# Side-chain substitutions in a minibinder against a blue copper domain protein

Target, a blue (type 1) copper domain-containing protein from Alphaproteobacteria: MVGEVKVDGGKRLKNLVVYLEPADAKTAAAVKHQRVTQKGRRFNPRISVIVAGGNVTYVNDEDQEIDHNVYSLSKTRKFDIGLASKGSKHTVEFTKPGVVKYYCSVHKNMDGIVVVVPSPYFAVLDKPGEFKLDGVPAGAWRLSAAITHRRYKAKPVALSITGEQPASVELRISRKRRKR

Starting design, a 73-residue minibinder: QRYRLRLRVPKRGNRAFVNLWDAAARPPRLLGQYTFEDGRLIKIQPKSPALAPLLEAMLPRAARVAATGKDED

This is the structural model for those sequences.
């Protein structure tokens, strides 16, 4: 399928993850292993995408004896691996879709993001625009996006994949409204 | 002097971390960490078992750092 992301009000969002969710309640599980290194007092890559049910292995890959940590207070996935010495490895499982921000408890300004998607049918967009999702099985789906900016959300779009190529599908992202 | 306590408070959430450093080491060496949640100690992690008595001895000072928001030397 093909589509285009448009953001109401022209906000220049970054690192959007568009994805399909099955219209039934079943999450399509594809075990994905992702590796994130701690080197140069940074998480590399800073933003990772994983399918729900997968895991991330955090590796302290520093050249010097520098200790790190990885913890998150996100309601989606709360965890704390403790102090991690050079060369150590720690694996964290992610079962719930959502945006998980994590941090080092030793060094300031050291953070990263895992975006957990409900199916293997996703694309990472550096900015709003056109996207393509290949290899999508026929069936009923819901198109949405994970957005790292807390104030923005996608309006999900119901669609059916039948094997014929549809016209371009539009996904709108708007600023959240709060009750006055 | 030799031992320094350094506070790390995330911008969001209810945790405070207090890191104990050996400032006589070159570069300074992390000896262990205290984790506080909602003002209560939930974890002490020495870097090695031999450092556990030191971290226990330093706990009153670490608790003061977490409560006051001021690092200690």
């Amino acid at each position: 399928m093909v589509g285009e992301v448009k953001v109401d009000g022209g906000k220049r969002l970054k690192n959007l993850v568009v994805y399909l969710e099955p219209a039934d309640a079943k999450t399509a599980a594809a075990v994905k292993h992702q590796r994130v290194t701690q080197k140069g007092r940074r998480f590399n890559p800073r933003i990772s995408v994983i399918v729900a049910g997968g895991n991330v292995t955090y590796v302290n890959d520093e050249d010097q004896e520098i200790d790190h940590n990885v913890y998150s207070l996100s309601k989606t996935r709360k965890f704390d691996i403790g102090l991690a010495s050079k060369g150590s490895k720690h694996t964290v499982e992610f079962t719930k879709p959502g945006v998980v921000k994590y941090y080092c408890s030793v060094h300031k300004n050291m953070d990263g993001i895992v975006v957990v998607v409900p199916s293997p049918y996703f694309a990472v967009l550096d900015k709003p625009g056109e996207f393509k999702l290949d290899g999508v099985p026929a069936g009923a789906w819901r198109l949405s996006a994970a957005i790292t900016h807390r104030r923005y959300k996608a309006k999900p779009v119901a669609l059916s994949i039948t094997g014929e190529q549809p016209a371009s599908v539009e996904l709108r992202i708007s600023r959240k409204r709060r009750k006055r | 002097q030799r031992y320094r306590l350094r506070l790390r408070v995330p911008k969001r959430g209810n945790r405070a971390f207090v890191n104990l450093w050996d400032a006589a080491a070159r570069p300074p060496r992390l000896l262990g960490q205290y984790t506080f949640e909602d003002g209560r100690l939930i974890k002490i992690q020495p870097k090695s078992p031999a450092l556990a008595p030191l971290l226990e001895a330093m706990l009153p000072r670490a608790a003061r750092v977490a409560a006051t928001g001021k690092d200690e030397d």

The site consists mostly of target loops, which the binder meets with four strands. The target offers nonpolar surface at Y71, L73, L83 and V106, charges at D67, K78 and D80, and backbone hydrogen-bonding groups at L83 and along the C104–K108 loop. All structures and outcomes here are computed, with each verdict resting on a predicted interface score rather than an experiment.

## Step 1: Q45->R

Q45->R, on the binder's fourth strand, gives a large predicted loss. The original glutamine lies against target G82 and L83 and hydrogen-bonds to the L83 backbone. With arginine, the binder cannot be placed reliably. A longer, charged side chain may fit poorly so close to the target's main chain.

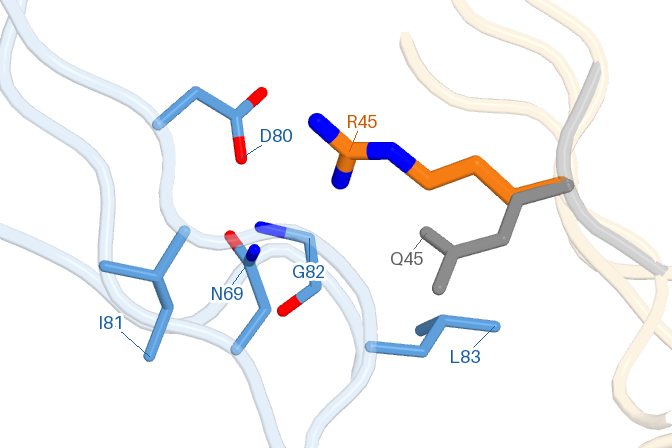
Q45->R overlaid on the earlier pose, with the old side chain in gray, the new one in orange and target residues, including G82 and L83, in blue. Dashes in these pictures mark polar contacts in a single prediction; the description keeps to bonds found in a majority of the models.

## Step 2: F17->L and K47->P

The pair F17->L and K47->P is far inferior to the start by the score. F17, on the second strand, rests on target Y71 and S105. K47, in a loop, forms a salt bridge with target D67 and a hydrogen bond with target S85. Proline's side chain can supply neither, but the variant has no dependable pose and the two effects cannot be separated.

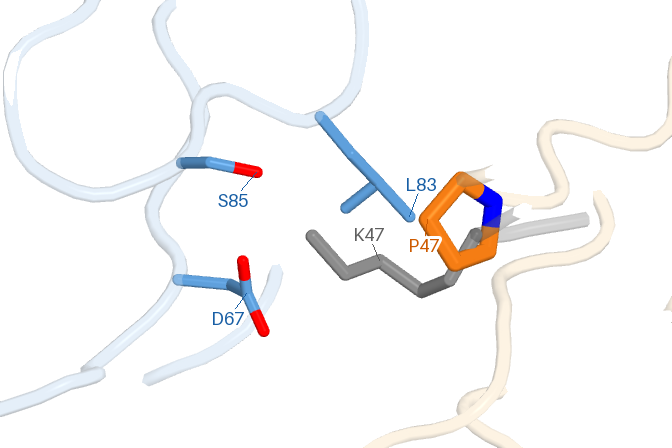
K47->P overlaid on the earlier pose, beside target D67, L83 and S85.

## Step 3: F17->N and K43->Y

Combining F17->N with K43->Y is predicted to impair binding severely. A small amide replaces the ring that meets target Y71, while a bulky aromatic replaces a fourth-strand lysine that only grazes target G82. The modelled complex is too uncertain to show which change matters.

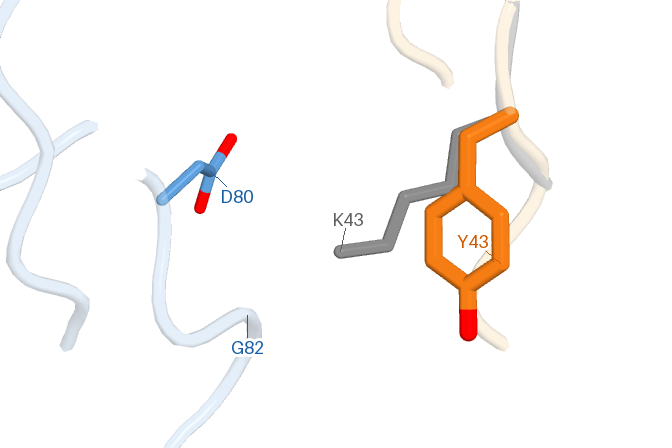
K43->Y superimposed on the earlier pose, near target D80 and G82.

## Step 4: R15->N and F17->Q

A large predicted loss follows R15->N with F17->Q. In the starting design, R15 reaches from the second strand to lie on target L73 and pair with target D80. Asparagine lacks the charge for that salt bridge, and glutamine removes the neighboring aromatic ring. Either could contribute, and no trustworthy pose emerges.

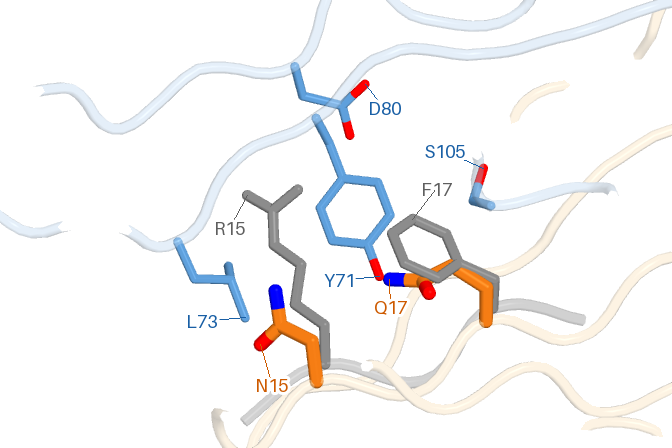
R15->N and F17->Q with target Y71, L73, D80 and S105.

## Step 5: Q45->E

Q45->E is far inferior by the score, so the start remains the best design so far. Glutamate has nearly the shape of glutamine, but is negative and lacks its hydrogen-bond donor. That may spoil the contact with the backbone of target L83, although there is no reliable pose to confirm it.

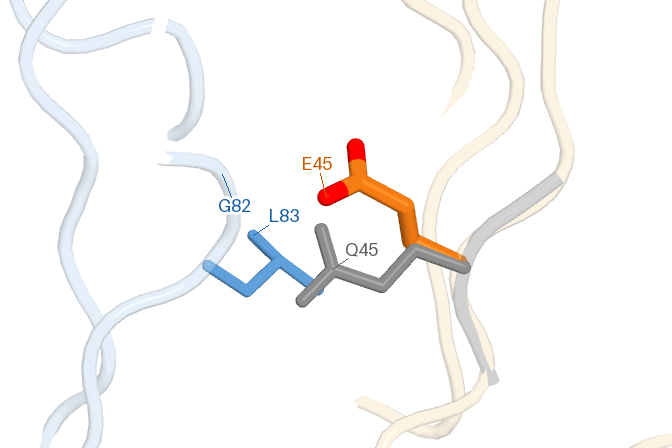
Q45->E overlaid on the earlier pose, next to target G82 and L83.

## Step 6: K11->R and L30->I

Together, K11->R and L30->I give a predicted gain, and both are carried forward. Position 11, on the first strand, has no stable target contact with either side chain. On the third strand, isoleucine touches target D67, L83 and V106, as leucine does.

Elsewhere, binder R8 gains contact with target V106 and gives up its hydrogen bond to the backbone of target C104. Isoleucine's branching generally suits a strand, but the contacts do not clearly explain the gain or assign it to one substitution.

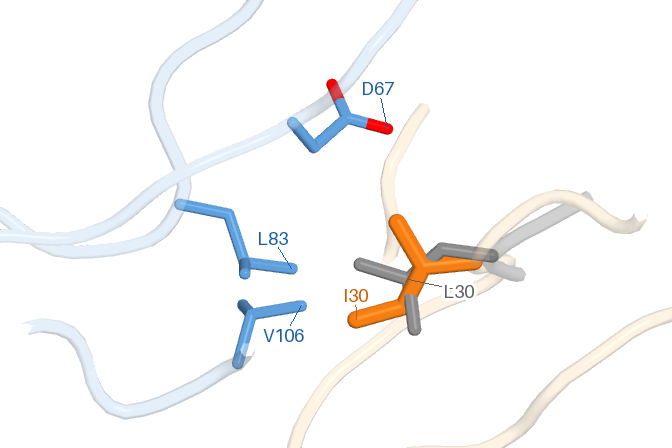
L30->I among target D67, L83 and V106.

## Step 7: P10->F

P10->F, on the first strand, is predicted to improve binding and joins the best design so far. Proline touches target Y71, whereas phenylalanine lies along target S105, V106, H107 and K108. Binder R8 withdraws from much of that loop, while binder R12 settles against target Y71 and Y103 and hydrogen-bonds to Y71. The benefit may come from the larger nonpolar side chain, from freeing the strand of proline, or from the new position of R12.

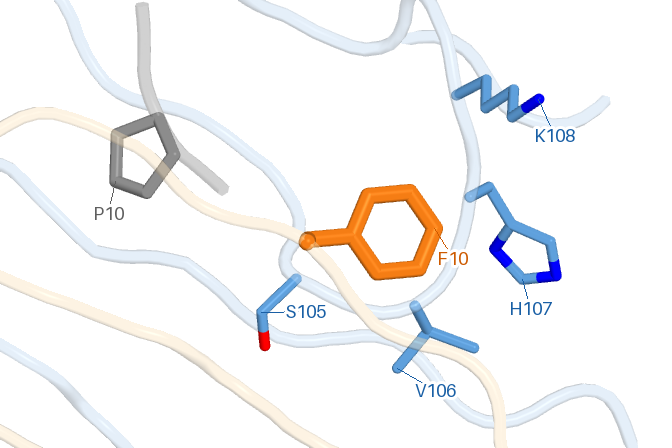
P10->F beside target S105 through K108, with the old binder overlaid on the new pose.

## Step 8: Q45->R

In this new background, Q45->R again produces a large predicted loss. Arginine hydrogen-bonds to the backbone of target L83 and adds a salt bridge to target D67, but loses glutamine's close fit against target G82 and L83. The binder shifts, separating its R12 from target Y71 and its K47 from target L83. The added charge pair apparently cannot pay for this disruption.

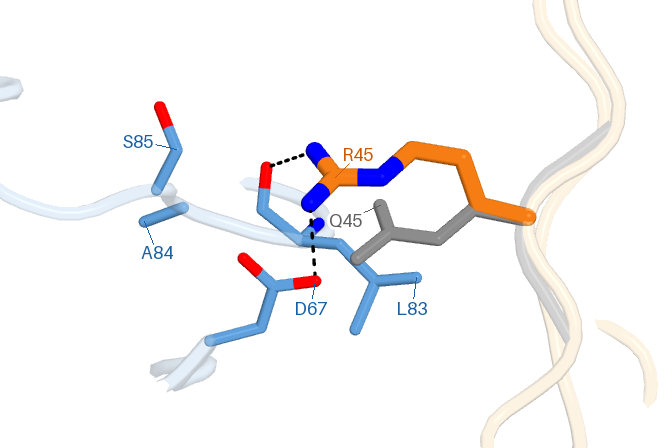
Q45->R near target D67, L83, A84 and S85, with the old binder overlaid on the new pose.

## Step 9: E37->L

By the score, E37->L is inferior to the best design so far. This third-strand glutamate forms a salt bridge with target K78, while leucine finds no lasting partner. Binder R15 also moves away from target K78 and loses its salt bridge to target D80. E37 may therefore support a small charge network, offsetting the repulsion between these neighboring positive side chains.

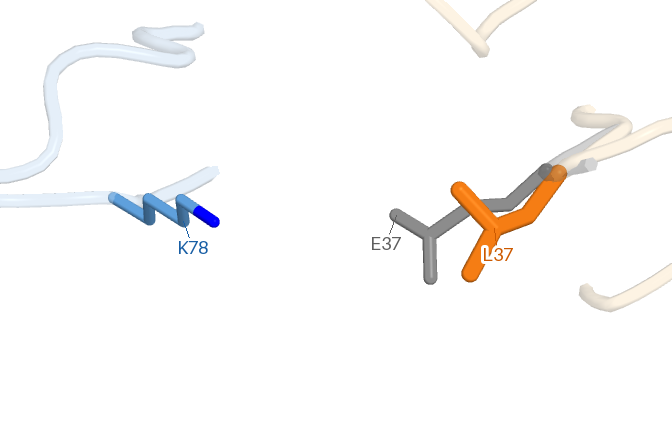
E37->L opposite target K78.

## Step 10: F17->S

F17->S leaves predicted binding essentially unchanged and is not kept. Serine loses the ring's contact with target Y71 and only brushes target S105. Binder R15 moves onto target Y71 as binder R12 leaves it. This rearrangement may compensate for the missing ring, which appears dispensable in this background.

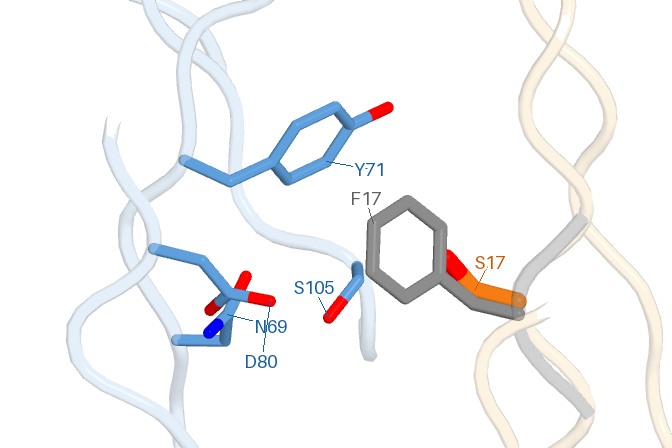
F17->S with target N69, Y71, D80 and S105.

## Step 11: F10->M and G13->E

The variant with F10->M and G13->E is superior by the score and becomes the best design so far. Methionine keeps contact with target S105 and K108 but not with V106 or H107. In the adjacent binder loop, glutamate rests against target L73, which glycine scarcely reaches. The flexible methionine may fit better, or glutamate's methylene groups may usefully cover the leucine; neither change is tested alone.

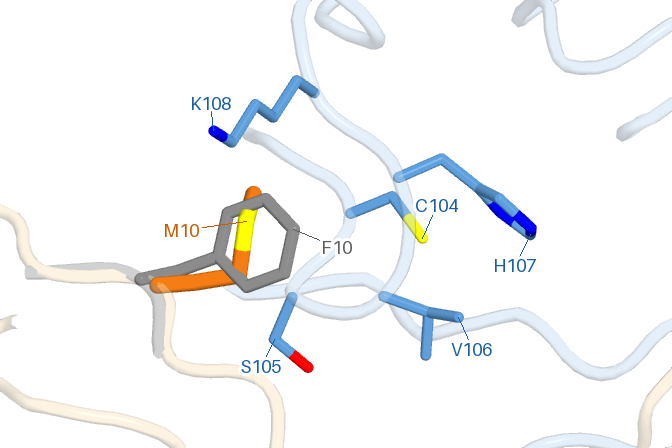
F10->M along target C104 through K108.

## Step 12: E13->K and K43->F

E13->K with K43->F is about neutral by the score, and neither is retained. Lysine lies against target L73 just as glutamate does, suggesting that the carbon chain at position 13 matters more than its charge. Phenylalanine at 43 makes no persistent contact, replacing a lysine that only skims target D80 and G82.

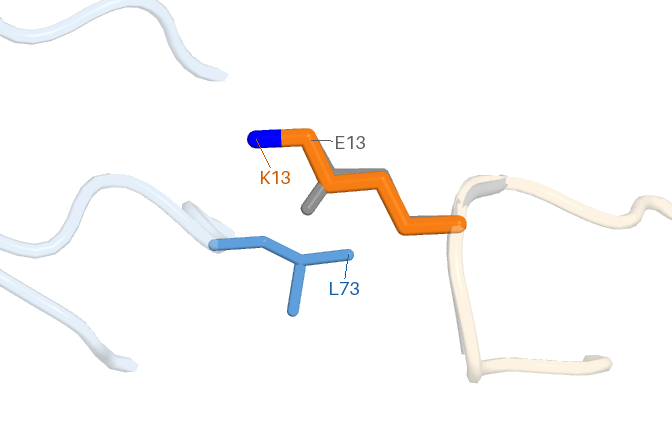
E13->K beside target L73.

## Step 13: T35->V and K70->E

No appreciable predicted change follows T35->V with K70->E, and the pair is set aside. Threonine and the similarly sized valine both sit on the third strand at the fringe of target D80. Binder loop position 70 has no consistent target contact with either charge. Such peripheral locations probably explain the tolerance.

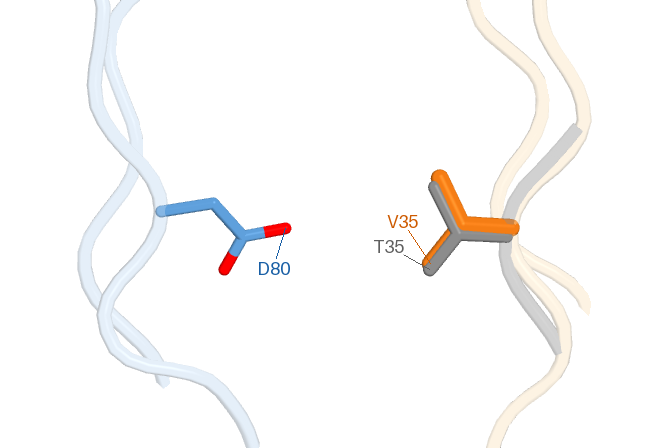
T35->V near target D80.

## Step 14: K43->F and K47->Y

K43->F with K47->Y is predicted to impair binding. Tyrosine still touches target D67 but forfeits the salt bridge, along with the hydrogen bond to target S85 and the contact with target L83. F43 again finds no partner. Since it also appears in the neutral pair of step 12, the loss of K47 is the likelier cause, though it is not isolated.

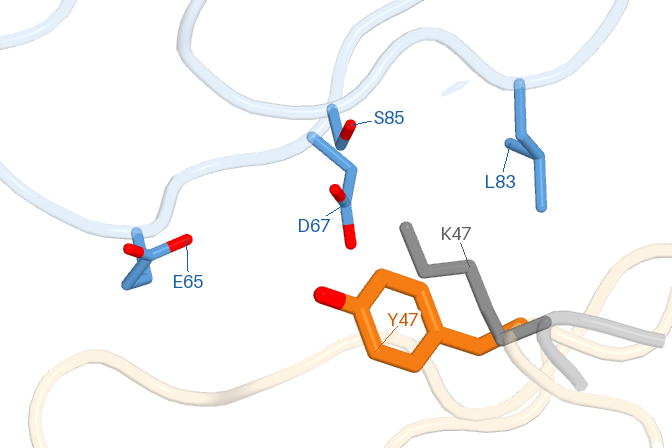
K47->Y with target E65, D67, L83 and S85.

## Step 15: F17->L and Q33->M

Pairing F17->L with Q33->M yields a predicted loss. Leucine keeps the contacts with target Y71 and S105. On the third strand, methionine retains target L83 and adds G82, but lacks glutamine's hydrogen bond to target S105. That bond may matter, but this pair cannot establish its contribution.

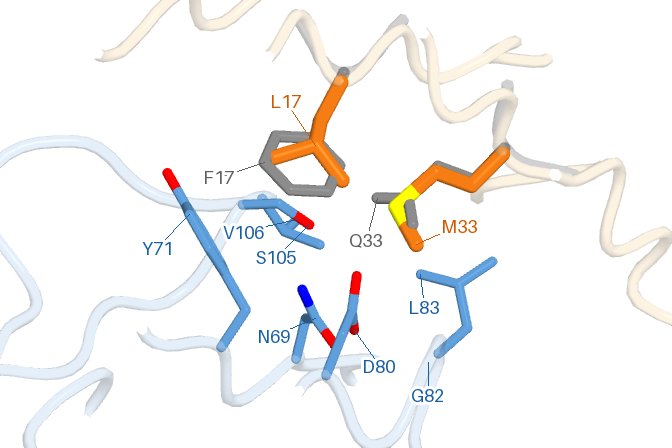
Q33->M and F17->L with target residues including Y71, G82, L83 and S105.

## Step 16: F17->L

F17->L alone is inferior by the score, so the preceding loss need not come from Q33->M. Leucine meets target Y71 and S105 just as phenylalanine does, leaving the result unexplained by contacts. A simple need for an aromatic ring does not fit, because serine is tolerated in step 10. Leucine may fit less well than the ring while still blocking the rearrangement that serine allows.

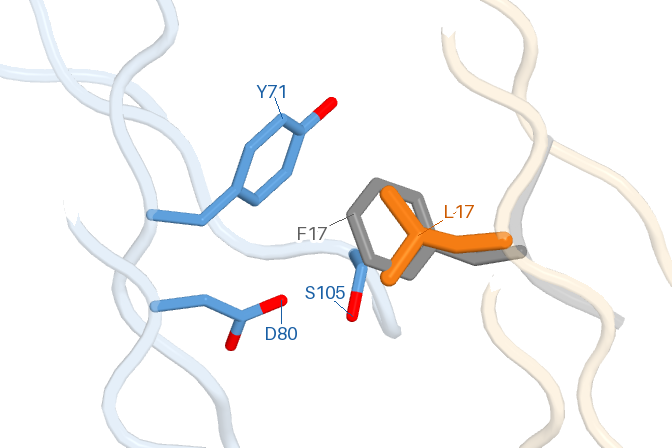
F17->L beside target Y71, D80 and S105.

## Final design and target preferences

The best design overall comes from step 11: QRYRLRLRVMRRENRAFVNLWDAAARPPRILGQYTFEDGRLIKIQPKSPALAPLLEAMLPRAARVAATGKDED

It differs from the start by P10->M, K11->R, G13->E and L30->I. It is far superior by the score, and its interface is predicted with confidence.

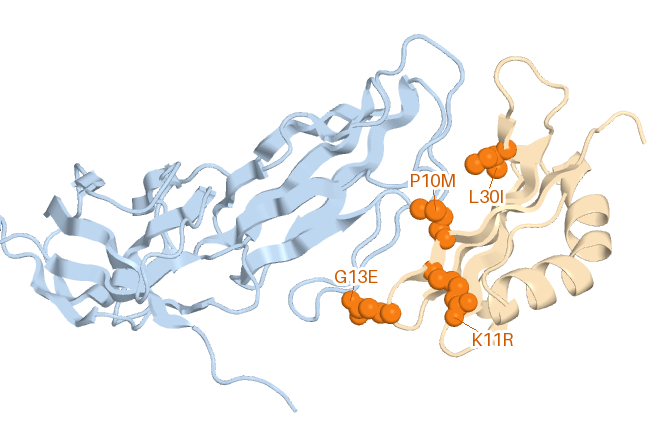
The final complex, with the target in pale blue, the binder in pale orange and side chains that differ from the start as orange spheres.

The predictions favor a neutral amide at binder position 45, fitted against target G82 and L83. They also favor complementary charges: binder E37 opposite target K78 and, on less direct evidence, binder R15 and K47 opposite target D80 and D67, respectively. Binder N19 and Q33 hydrogen-bond to target S105, while the nonpolar W21 and I30 cover target V106, though none of these is tested individually.

Every predicted gain includes a change in the binder's first strand or the loop after it. There the predictions favor methionine or phenylalanine at 10 against target S105 and K108, and a side chain at 13, apparently of either charge, long enough to reach target L73. Binder R12 completes this patch against target Y71 and Y103.

The predictions argue against arginine or glutamate at 45, leucine at 37 and probably the removal of K47. At 17 they accept phenylalanine or serine but disfavor leucine. Changes at peripheral positions 35, 43 and 70 bring no predicted benefit in the combinations tried.